# Shaping a Minibinder Against a Plasmid Stabilisation Protein

The surface covered by this binder, on the plasmid stabilisation system protein of Mannheimia haemolytica, ran across a helical face to a neighbouring strand. Leucine, isoleucine and alanine side chains formed a hydrophobic track bordered by glutamates.

Target sequence: MPKKLHNIYYTEEALIDLENIAISVSEFTGYASSGIRILEELENSINNLAIFPTMGVKGAIINTRELYHNGYRIVCEVKENEISIITIVHCSRLYP

Starting binder, 63 residues: MEEEEEEDDDDEEMREKKKELKQMYKELVENGDDYEAQMAVLREIIKVYKELLRRTVREAEEE

Backbone model:
Amino acid sequence: MPKKLHNIYYTEEALIDLENIAISVSEFTGYASSGIRILEELENSINNLAIFPTMGVKGAIINTRELYHNGYRIVCEVKENEISIITIVHCSRLYP
Amino acid sequence: MEEEEEEDDDDEEMREKKKELKQMYKELVENGDDYEAQMAVLREIIKVYKELLRRTVREAEEE
């Protein structure tokens, strides 16, 4: 029976990243709905971490994991009962 | 087994925020040919969306 085993915590940096991504995508496409869609898709991908916290790959920074969706790199840290979303960056950007 | 009904205090506030969000989505669709109006609504949507994400797991934030 699938259920959330970990709480998802968004850092302020990750929330700012989501905002910038939604605005940038909307500006690029000319449609605000595109920004809404990418927000929802990123959130859905992140919510899967609560069910499968070892998804993704070992991250570039120690103690992090990276999940990829739609050209975005989602960087998180998996702790005892919590997954902290550290930052969300487009894969075309340098990271770290 | 025993997960009795959990308390819905946060649920009600989150439900109100989700209802607010749905209304803003509807406003976005209604402004389909006015990009500036759409972007103004989008910025409000993002504000509420971020608050929903914060409320989902606010454990380390206590002051």
């Amino acid at each position: 029976m699938p259920k959330k085993l970990h709480n998802i915590y968004y850092t302020e940096e990750a929330l700012i990243d989501l905002e910038n991504i939604a605005i940038s995508v909307s500006e690029f496409t000319g449609y605000a709905s595109s920004g809404i869609r990418i927000l929802e898709e990123l959130e859905n991908s992140i919510n899967n971490l609560a069910i499968f916290p070892t998804m993704g790959v070992k991250g570039a920074i120690i103690n992090t994991r990276e999940l990829y969706h739609n050209g975005y790199r989602i960087v998180c840290e998996v702790k005892e009962n919590e997954i902290s979303i550290i930052t969300i960056v487009h894969c075309s950007r340098l990271y770290p | 087994m025993e997960e009795e009904e959990e308390e819905d205090d946060d649920d009600e506030e989150m439900r109100e925020k989700k209802k607010e969000l749905k209304q803003m989505y509807k406003e976005l669709v209604e402004n389909g040919d006015d990009y500036e109006a759409q972007m103004a609504v989008l910025r409000e949507i993002i504000k509420v969306y971020k608050e929903l994400l914060r409320r989902t797991v606010r454990e380390a934030e206590e002051e």

The binder laid its second helix along this track, with support from its first. All structures and binding effects described here were computed, not measured. Every mutation was in the binder, and each variant was built on and compared with the best design so far.

## 1. Glu59→Asp

Glu59, late in the second helix, only grazed target Asn7. Shortening it left the ranking about level, and the starting design was kept. Aspartate made the same marginal contact with the same charge.

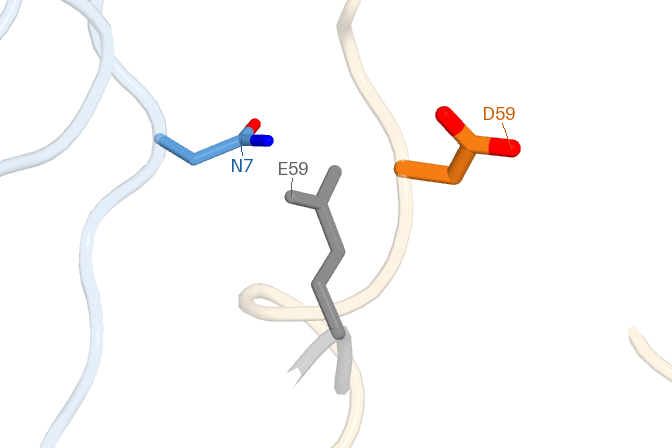
Glu59→Asp beside target Asn7, with the old side chain gray, the new one orange and target residues blue. Each close-up shows one of several predicted models, with close polar atoms joined by dashes; a bond that most other predictions lack is treated as absent in the text.

## 2. Arg54→Val

Arg54 formed a salt bridge with target Glu12 and lay against target Leu15. The variant ranked lower. Valine lost the bridge and scarcely reached the leucine, suggesting that both the charge and the length of arginine were useful.

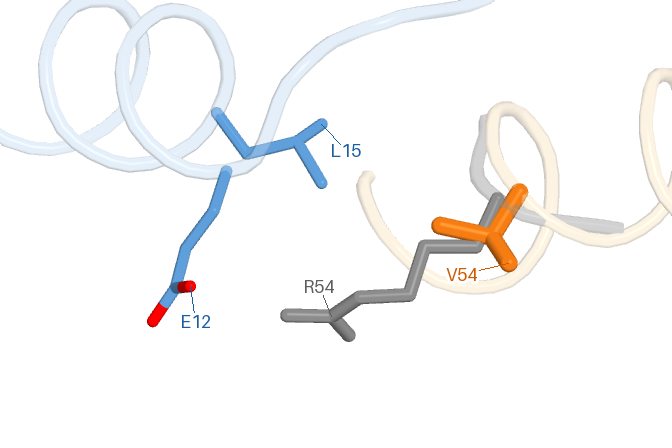
Arg54→Val with target Glu12 and Leu15.

## 3. Tyr25→Arg/Gln38→Glu

Tyr25, in the first helix, touched target Ile36 and hydrogen-bonded to target Glu40, while Gln38 bonded to the backbone of target Ala32. The pair underperformed in silico. Arg25 kept the packing and formed a salt bridge with target Glu40, but Glu38 lost the backbone bond. Glutamate lacks glutamine's hydrogen-bond donor, a plausible cost, although neither mutation was tested alone.

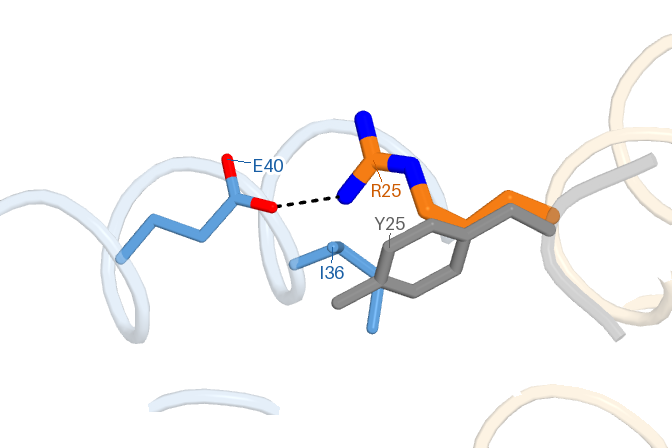
Tyr25→Arg with target Ile36 and Glu40.

## 4. Tyr49→Asn/Leu53→Gln

Tyr49 rested on target Leu39, Glu40 and Glu43, hydrogen-bonding to the last, and Leu53 covered target Tyr10, Leu15 and Glu43. Predicted affinity was far lower. The binder could no longer be placed reliably, probably because polar amides were poor substitutes for a ring and an aliphatic chain over the hydrophobic track.

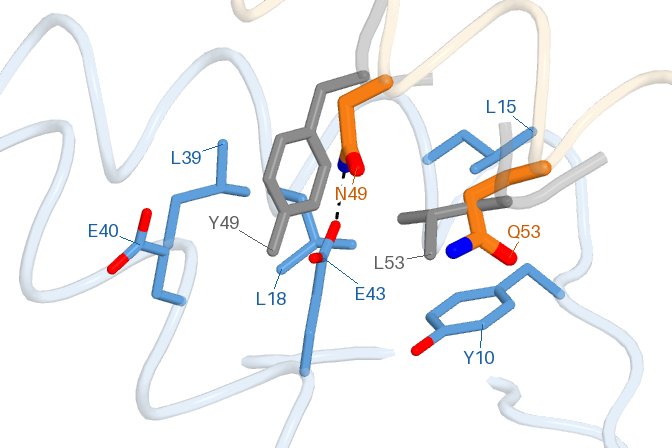
Tyr49→Asn/Leu53→Gln with target Tyr10, Leu15, Leu18, Leu39, Glu40 and Glu43.

## 5. Thr56→Lys/Val57→Asn

Thr56 had no lasting contact, and Val57 sat on the target strand at Asn7, Ile8 and Tyr9. The modelled interface improved, and both mutations were carried forward.

Lys56 formed a salt bridge with target Glu43. Asn57 lay against target Tyr9 and Tyr10 and hydrogen-bonded to the latter's backbone, while binder Glu61 gained packing on target Tyr9. An amide can satisfy exposed backbone groups on a strand as valine cannot, which may explain part of the joint gain.

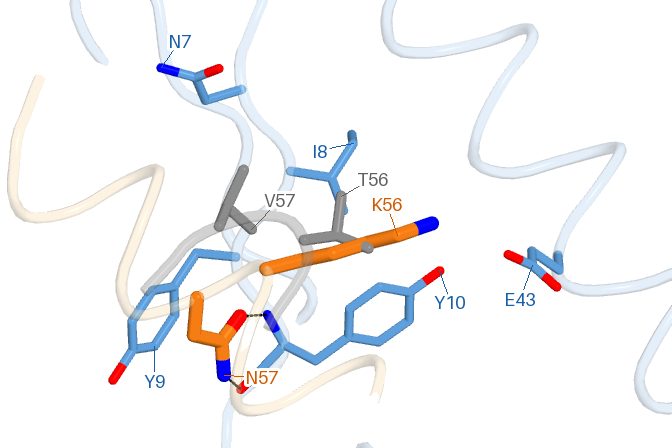
Thr56→Lys/Val57→Asn with target Asn7, Ile8, Tyr9, Tyr10 and Glu43.

## 6. Lys18→Tyr

Lys18, in the first helix, had no regular partner on the target. Tyrosine was inferior by the score. It hydrogen-bonded to target Glu40, which binder Lys22 also engaged, but binder Tyr25 left target Ile36, and binder Leu28 and Gln38 lost interactions with target Ala32. The new contacts apparently did not repay those displaced.

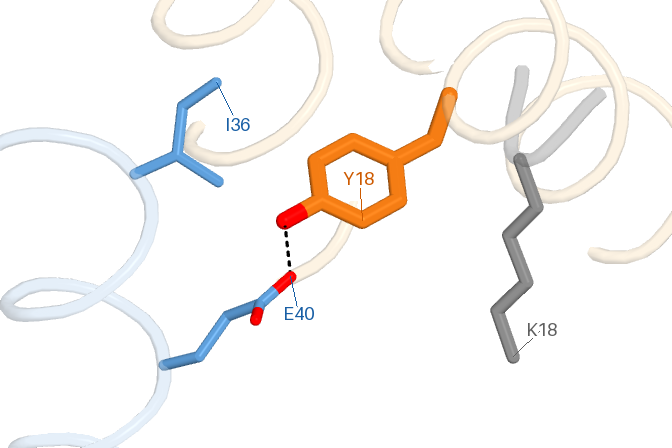
Lys18→Tyr with target Ile36 and Glu40.

## 7. Leu42→Phe/Tyr49→Phe

Leu42 nestled against target Ala32 and Ile36; Tyr49 covered target Leu39 and hydrogen-bonded to target Glu43. This variant ranked below the best design so far. Phe42 additionally reached target Ala22, Ile23 and Ser26, but binder Tyr35 and Gln38 lost contacts. Phe49 still packed but lacked the hydroxyl for its bond. Either crowding or the missing bond could have contributed.

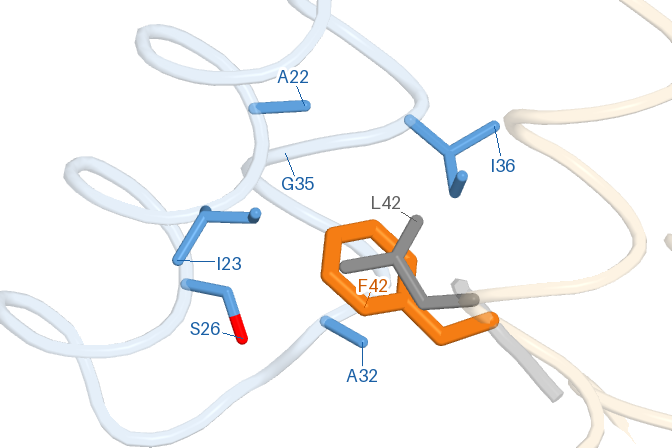
Leu42→Phe with target Ala22, Ile23, Ser26, Ala32, Gly35 and Ile36.

## 8. Ile45→Ser/Ile46→Val/Leu53→Glu

Ile45 touched target Ile36, Ile46 met target Glu19, Ala22 and Ile23, and Leu53 covered target Tyr10 and Leu15. The modelled interface deteriorated sharply, and no dependable binding arrangement emerged. The likely causes were lost hydrophobic surface and a negative charge placed over a nonpolar patch near target glutamates.

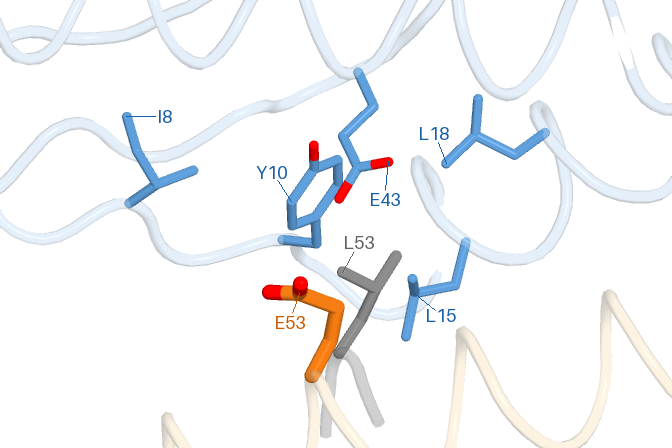
Leu53→Glu with target Ile8, Tyr10, Leu15, Leu18 and Glu43.

## 9. Tyr25→Trp/Asn57→Trp

Tyr25 leaned on target Ile36, and Asn57 held the target strand at Tyr9 and Tyr10. With tryptophans in their place, predicted affinity was lower. Trp25 spread onto target Ala32 and Ser33 as binder Gln38 lost its hold there, and Trp57 found no stable contact. The bulky ring probably could not fit where the amide had bonded.

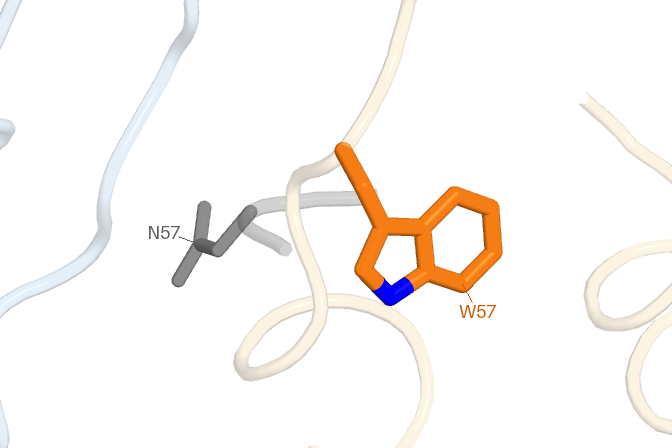
Asn57→Trp, with no target residue near enough to draw.

## 10. Met39→Gln/Ile46→Val/Arg54→Tyr

Met39 touched target Ser26 and Ala32, Ile46 met target Glu19, Ala22 and Ile23, and Arg54 engaged target Glu12 and Leu15. The combination ranked far lower. Gln39 hydrogen-bonded to target Ser26, Val46 retained only target Glu19, and Tyr54 disengaged. Losing the arginine probably contributed, as in variant 2.

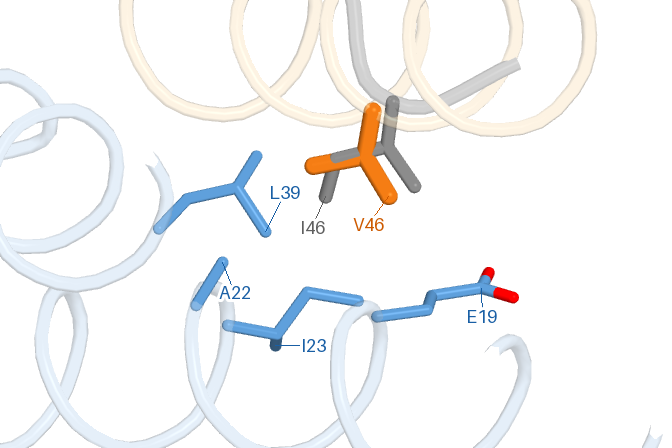
Ile46→Val with target Glu19, Ala22, Ile23 and Leu39.

## 11. Leu42→Tyr/Tyr49→Lys/Glu61→Leu

Leu42 contacted target Ala32 and Ile36, Tyr49 lay on target Leu39 and Glu43, and Glu61 hydrogen-bonded to target Tyr9. The variant underperformed badly in silico. Its placement was too uncertain to assign contacts, but a large polar ring at 42 and a charge replacing the ring at 49 may both have disrupted central packing.

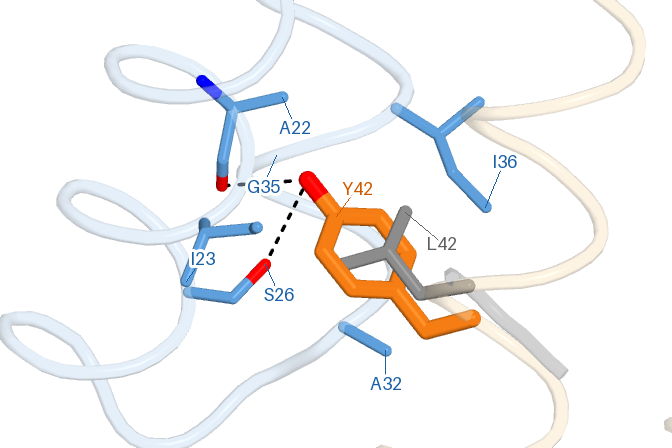
Leu42→Tyr with target Ala22, Ile23, Ser26, Ala32, Gly35 and Ile36.

## 12. Leu42→Phe

Leu42, against target Ala32 and Ile36, was now changed alone. The result was inferior by the score. Phenylalanine added target Ala22, Ile23, Ser26 and Gly35 to its contacts, while binder Ile46 lost target Ile23. The ring seemed to compete with its neighbour for space, so touching more residues need not mean fitting better.

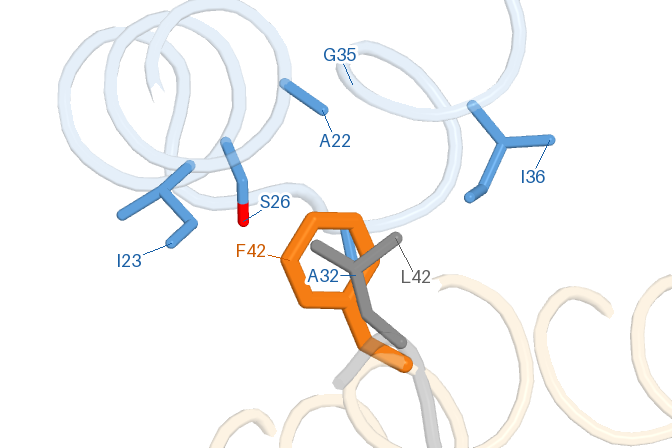
Leu42→Phe among target Ala22, Ile23, Ser26, Ala32, Gly35 and Ile36.

## 13. Glu4→Leu/Leu28→Lys/Tyr35→Arg

Glu4 had no steady partner, Leu28 touched target Ala32 and Ser33, and Tyr35 rested on target Gly30 in a loop. The modelled interface deteriorated. Arg35 bonded to the backbone of target Ser26 and Gly30, but Leu4 and Lys28 made no lasting contact, and binder Gln38 lost target Ala32. Losses around that alanine may have outweighed the gains.

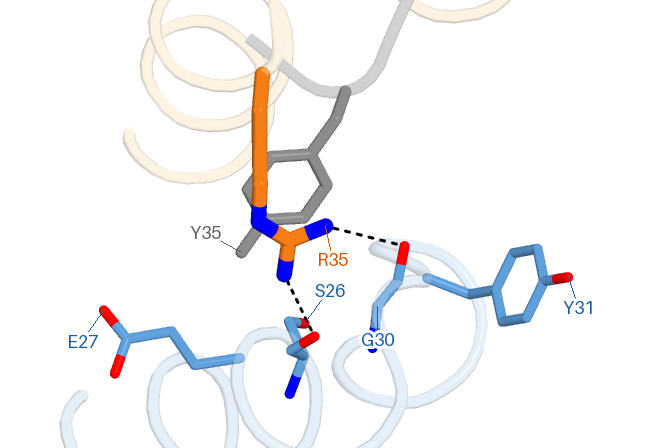
Tyr35→Arg with target Ser26, Glu27, Gly30 and Tyr31.

## 14. Lys56→Glu/Ala60→Gly

Lys56 paired with target Glu43, and Ala60 touched target Asn7. Predicted affinity was essentially unchanged, and the variant was not kept. The salt bridge vanished, while the Gly60 backbone hydrogen-bonded to target Asn7. Either the bridge mattered little or the changes offset each other.

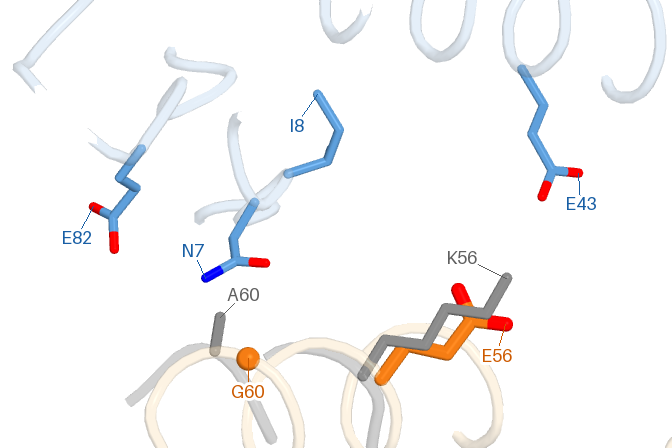
Lys56→Glu/Ala60→Gly with target Asn7, Ile8, Glu43 and Glu82.

## 15. Ile46→Val/Ala60→Gly/Glu61→Arg

Ile46 met target Glu19, Ala22 and Ile23, Ala60 touched target Asn7, and Glu61 bonded to target Tyr9. This variant outperformed the best design so far in silico, and all three mutations were carried forward.

Arg61 lay against target Tyr9 and formed a salt bridge with target Glu82, despite the like charge of target Lys79 nearby. Val46 kept only target Glu19, and Gly60 merely brushed target Asn7. The new bridge was therefore a plausible source of the gain, although no variant isolated it.

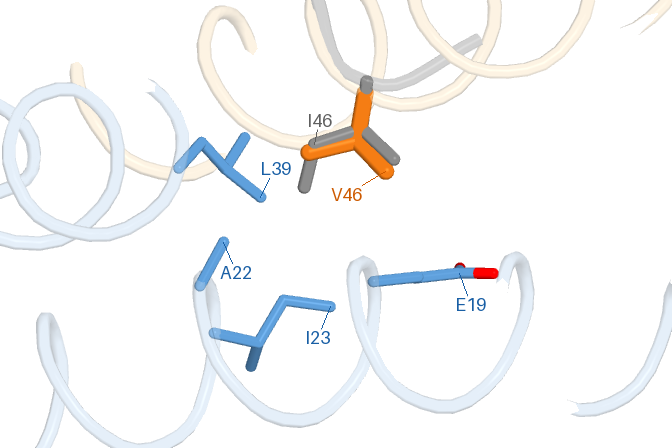
Ile46→Val beside target Glu19, Ala22, Ile23 and Leu39.

## 16. Leu42→His/Val46→Lys

Leu42 sat on target Ala32 and Ile36, and Val46, a helical turn away, touched target Glu19. The variant ranked far lower, with no trustworthy docked position. Although lysine might have paired with the glutamate, putting polar groups into the hydrophobic track probably cost too much.

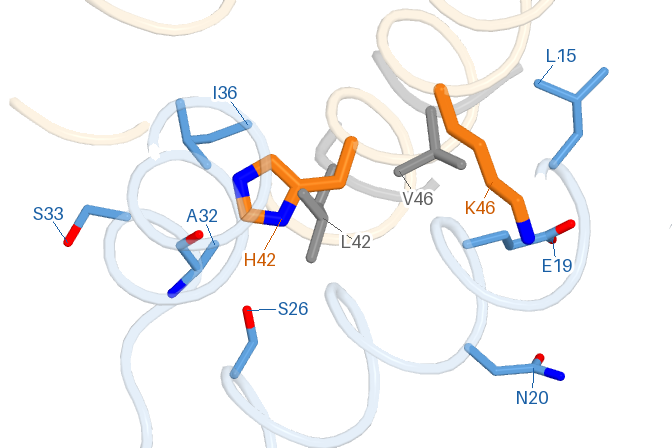
Leu42→His/Val46→Lys with target Leu15, Glu19, Asn20, Ser26, Ala32, Ser33 and Ile36.

## 17. Leu42→Phe

Leu42 still contacted target Ala32 and Ile36, now beside the smaller binder Val46. Predicted affinity was again lower. The ring made the same broad contacts as in variant 12, and binder Met39 lost target Ala32. A smaller neighbour apparently did not provide enough room.

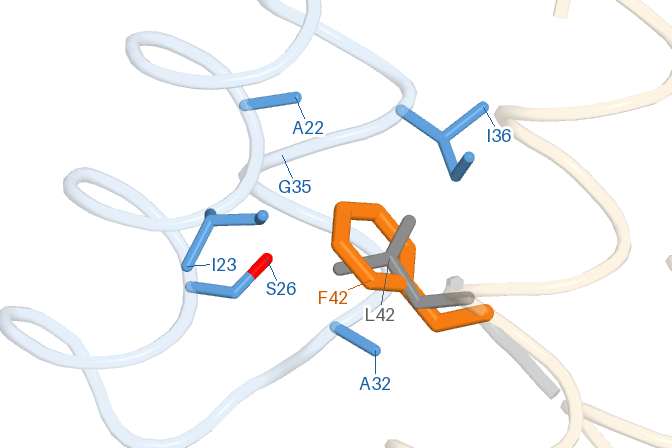
Leu42→Phe beside target Ala22, Ile23, Ser26, Ala32, Gly35 and Ile36.

## 18. Glu2→Ile

Glu2, in the binder's N-terminal loop, only skimmed target Glu43 and Asn44. The ranking hardly moved, and the mutation was not retained. Isoleucine just brushed target Glu40, consistent with a peripheral position.

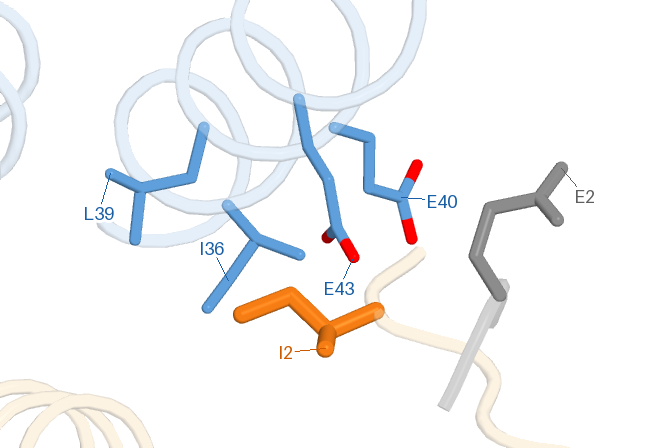
Glu2→Ile with target Ile36, Leu39, Glu40 and Glu43.

## 19. Asn31→Ala

Asn31, in the first helix, made no persistent target contact. Alanine was superior by the score and was kept. It made no persistent contact either, so the interface did not explain the gain. Alanine favors helices more than asparagine does and may have steadied the binder's fold.

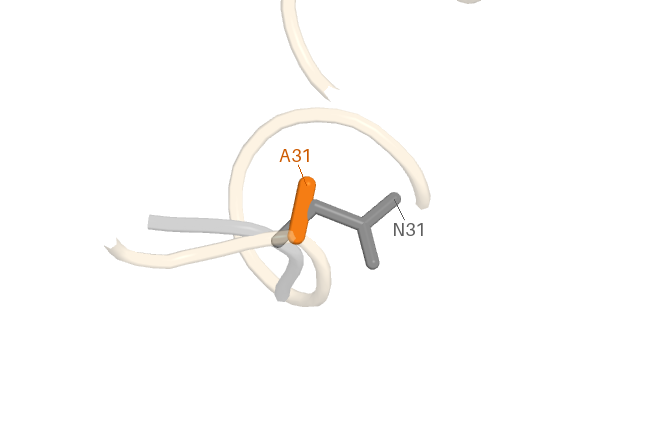
Asn31→Ala, with no target residue near enough to draw.

## The final design and the target's preferences

Variant 19 was the best overall and ranked far higher than the start. It carried Asn31→Ala/Ile46→Val/Thr56→Lys/Val57→Asn/Ala60→Gly/Glu61→Arg, and its interface was predicted with confidence.

Final sequence: MEEEEEEDDDDEEMREKKKELKQMYKELVEAGDDYEAQMAVLREIVKVYKELLRRKNREGREE

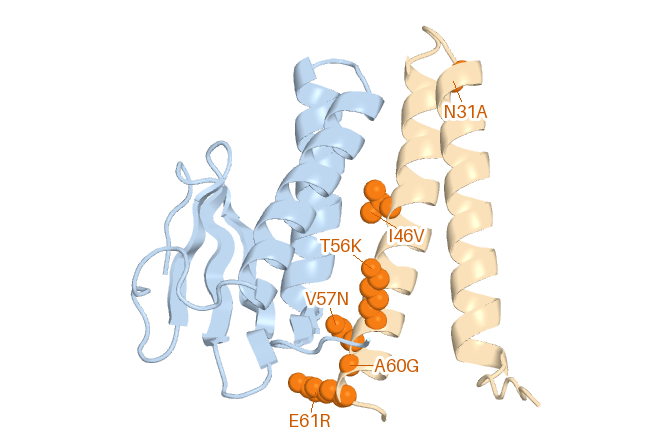
The final complex, with the target pale blue, the binder pale orange and side chains that differ from the start as orange spheres.

The predictions favored a helix presenting aliphatic side chains at binder positions 42, 45, 46 and 53, with Tyr49 covering target Leu39 and bonding to target Glu43. Leucine was preferred at 42, whereas 46 could accommodate isoleucine or valine. At one end, binder Leu28, Tyr35, Gln38 and Met39 held the target region from Ser26 to Ala32. At the other, the favored designs offered the target strand an amide at binder position 57 and a small residue at 60.

Along the acidic border, the predictions favored long, positive side chains: binder Lys50, Arg54, Lys56 and Arg61 paired with target Glu19, Glu12, Glu43 and Glu82, respectively. The evidence was clearest for Arg54, while Lys56 appeared replaceable. Away from the interface, alanine was preferred at binder position 31.

The changes to avoid, by these predictions, were aromatic rings at binder position 42, loss of Arg54 and probably bulk at 57. Combinations that put polar or charged side chains into the hydrophobic centre were among the most strongly disfavored.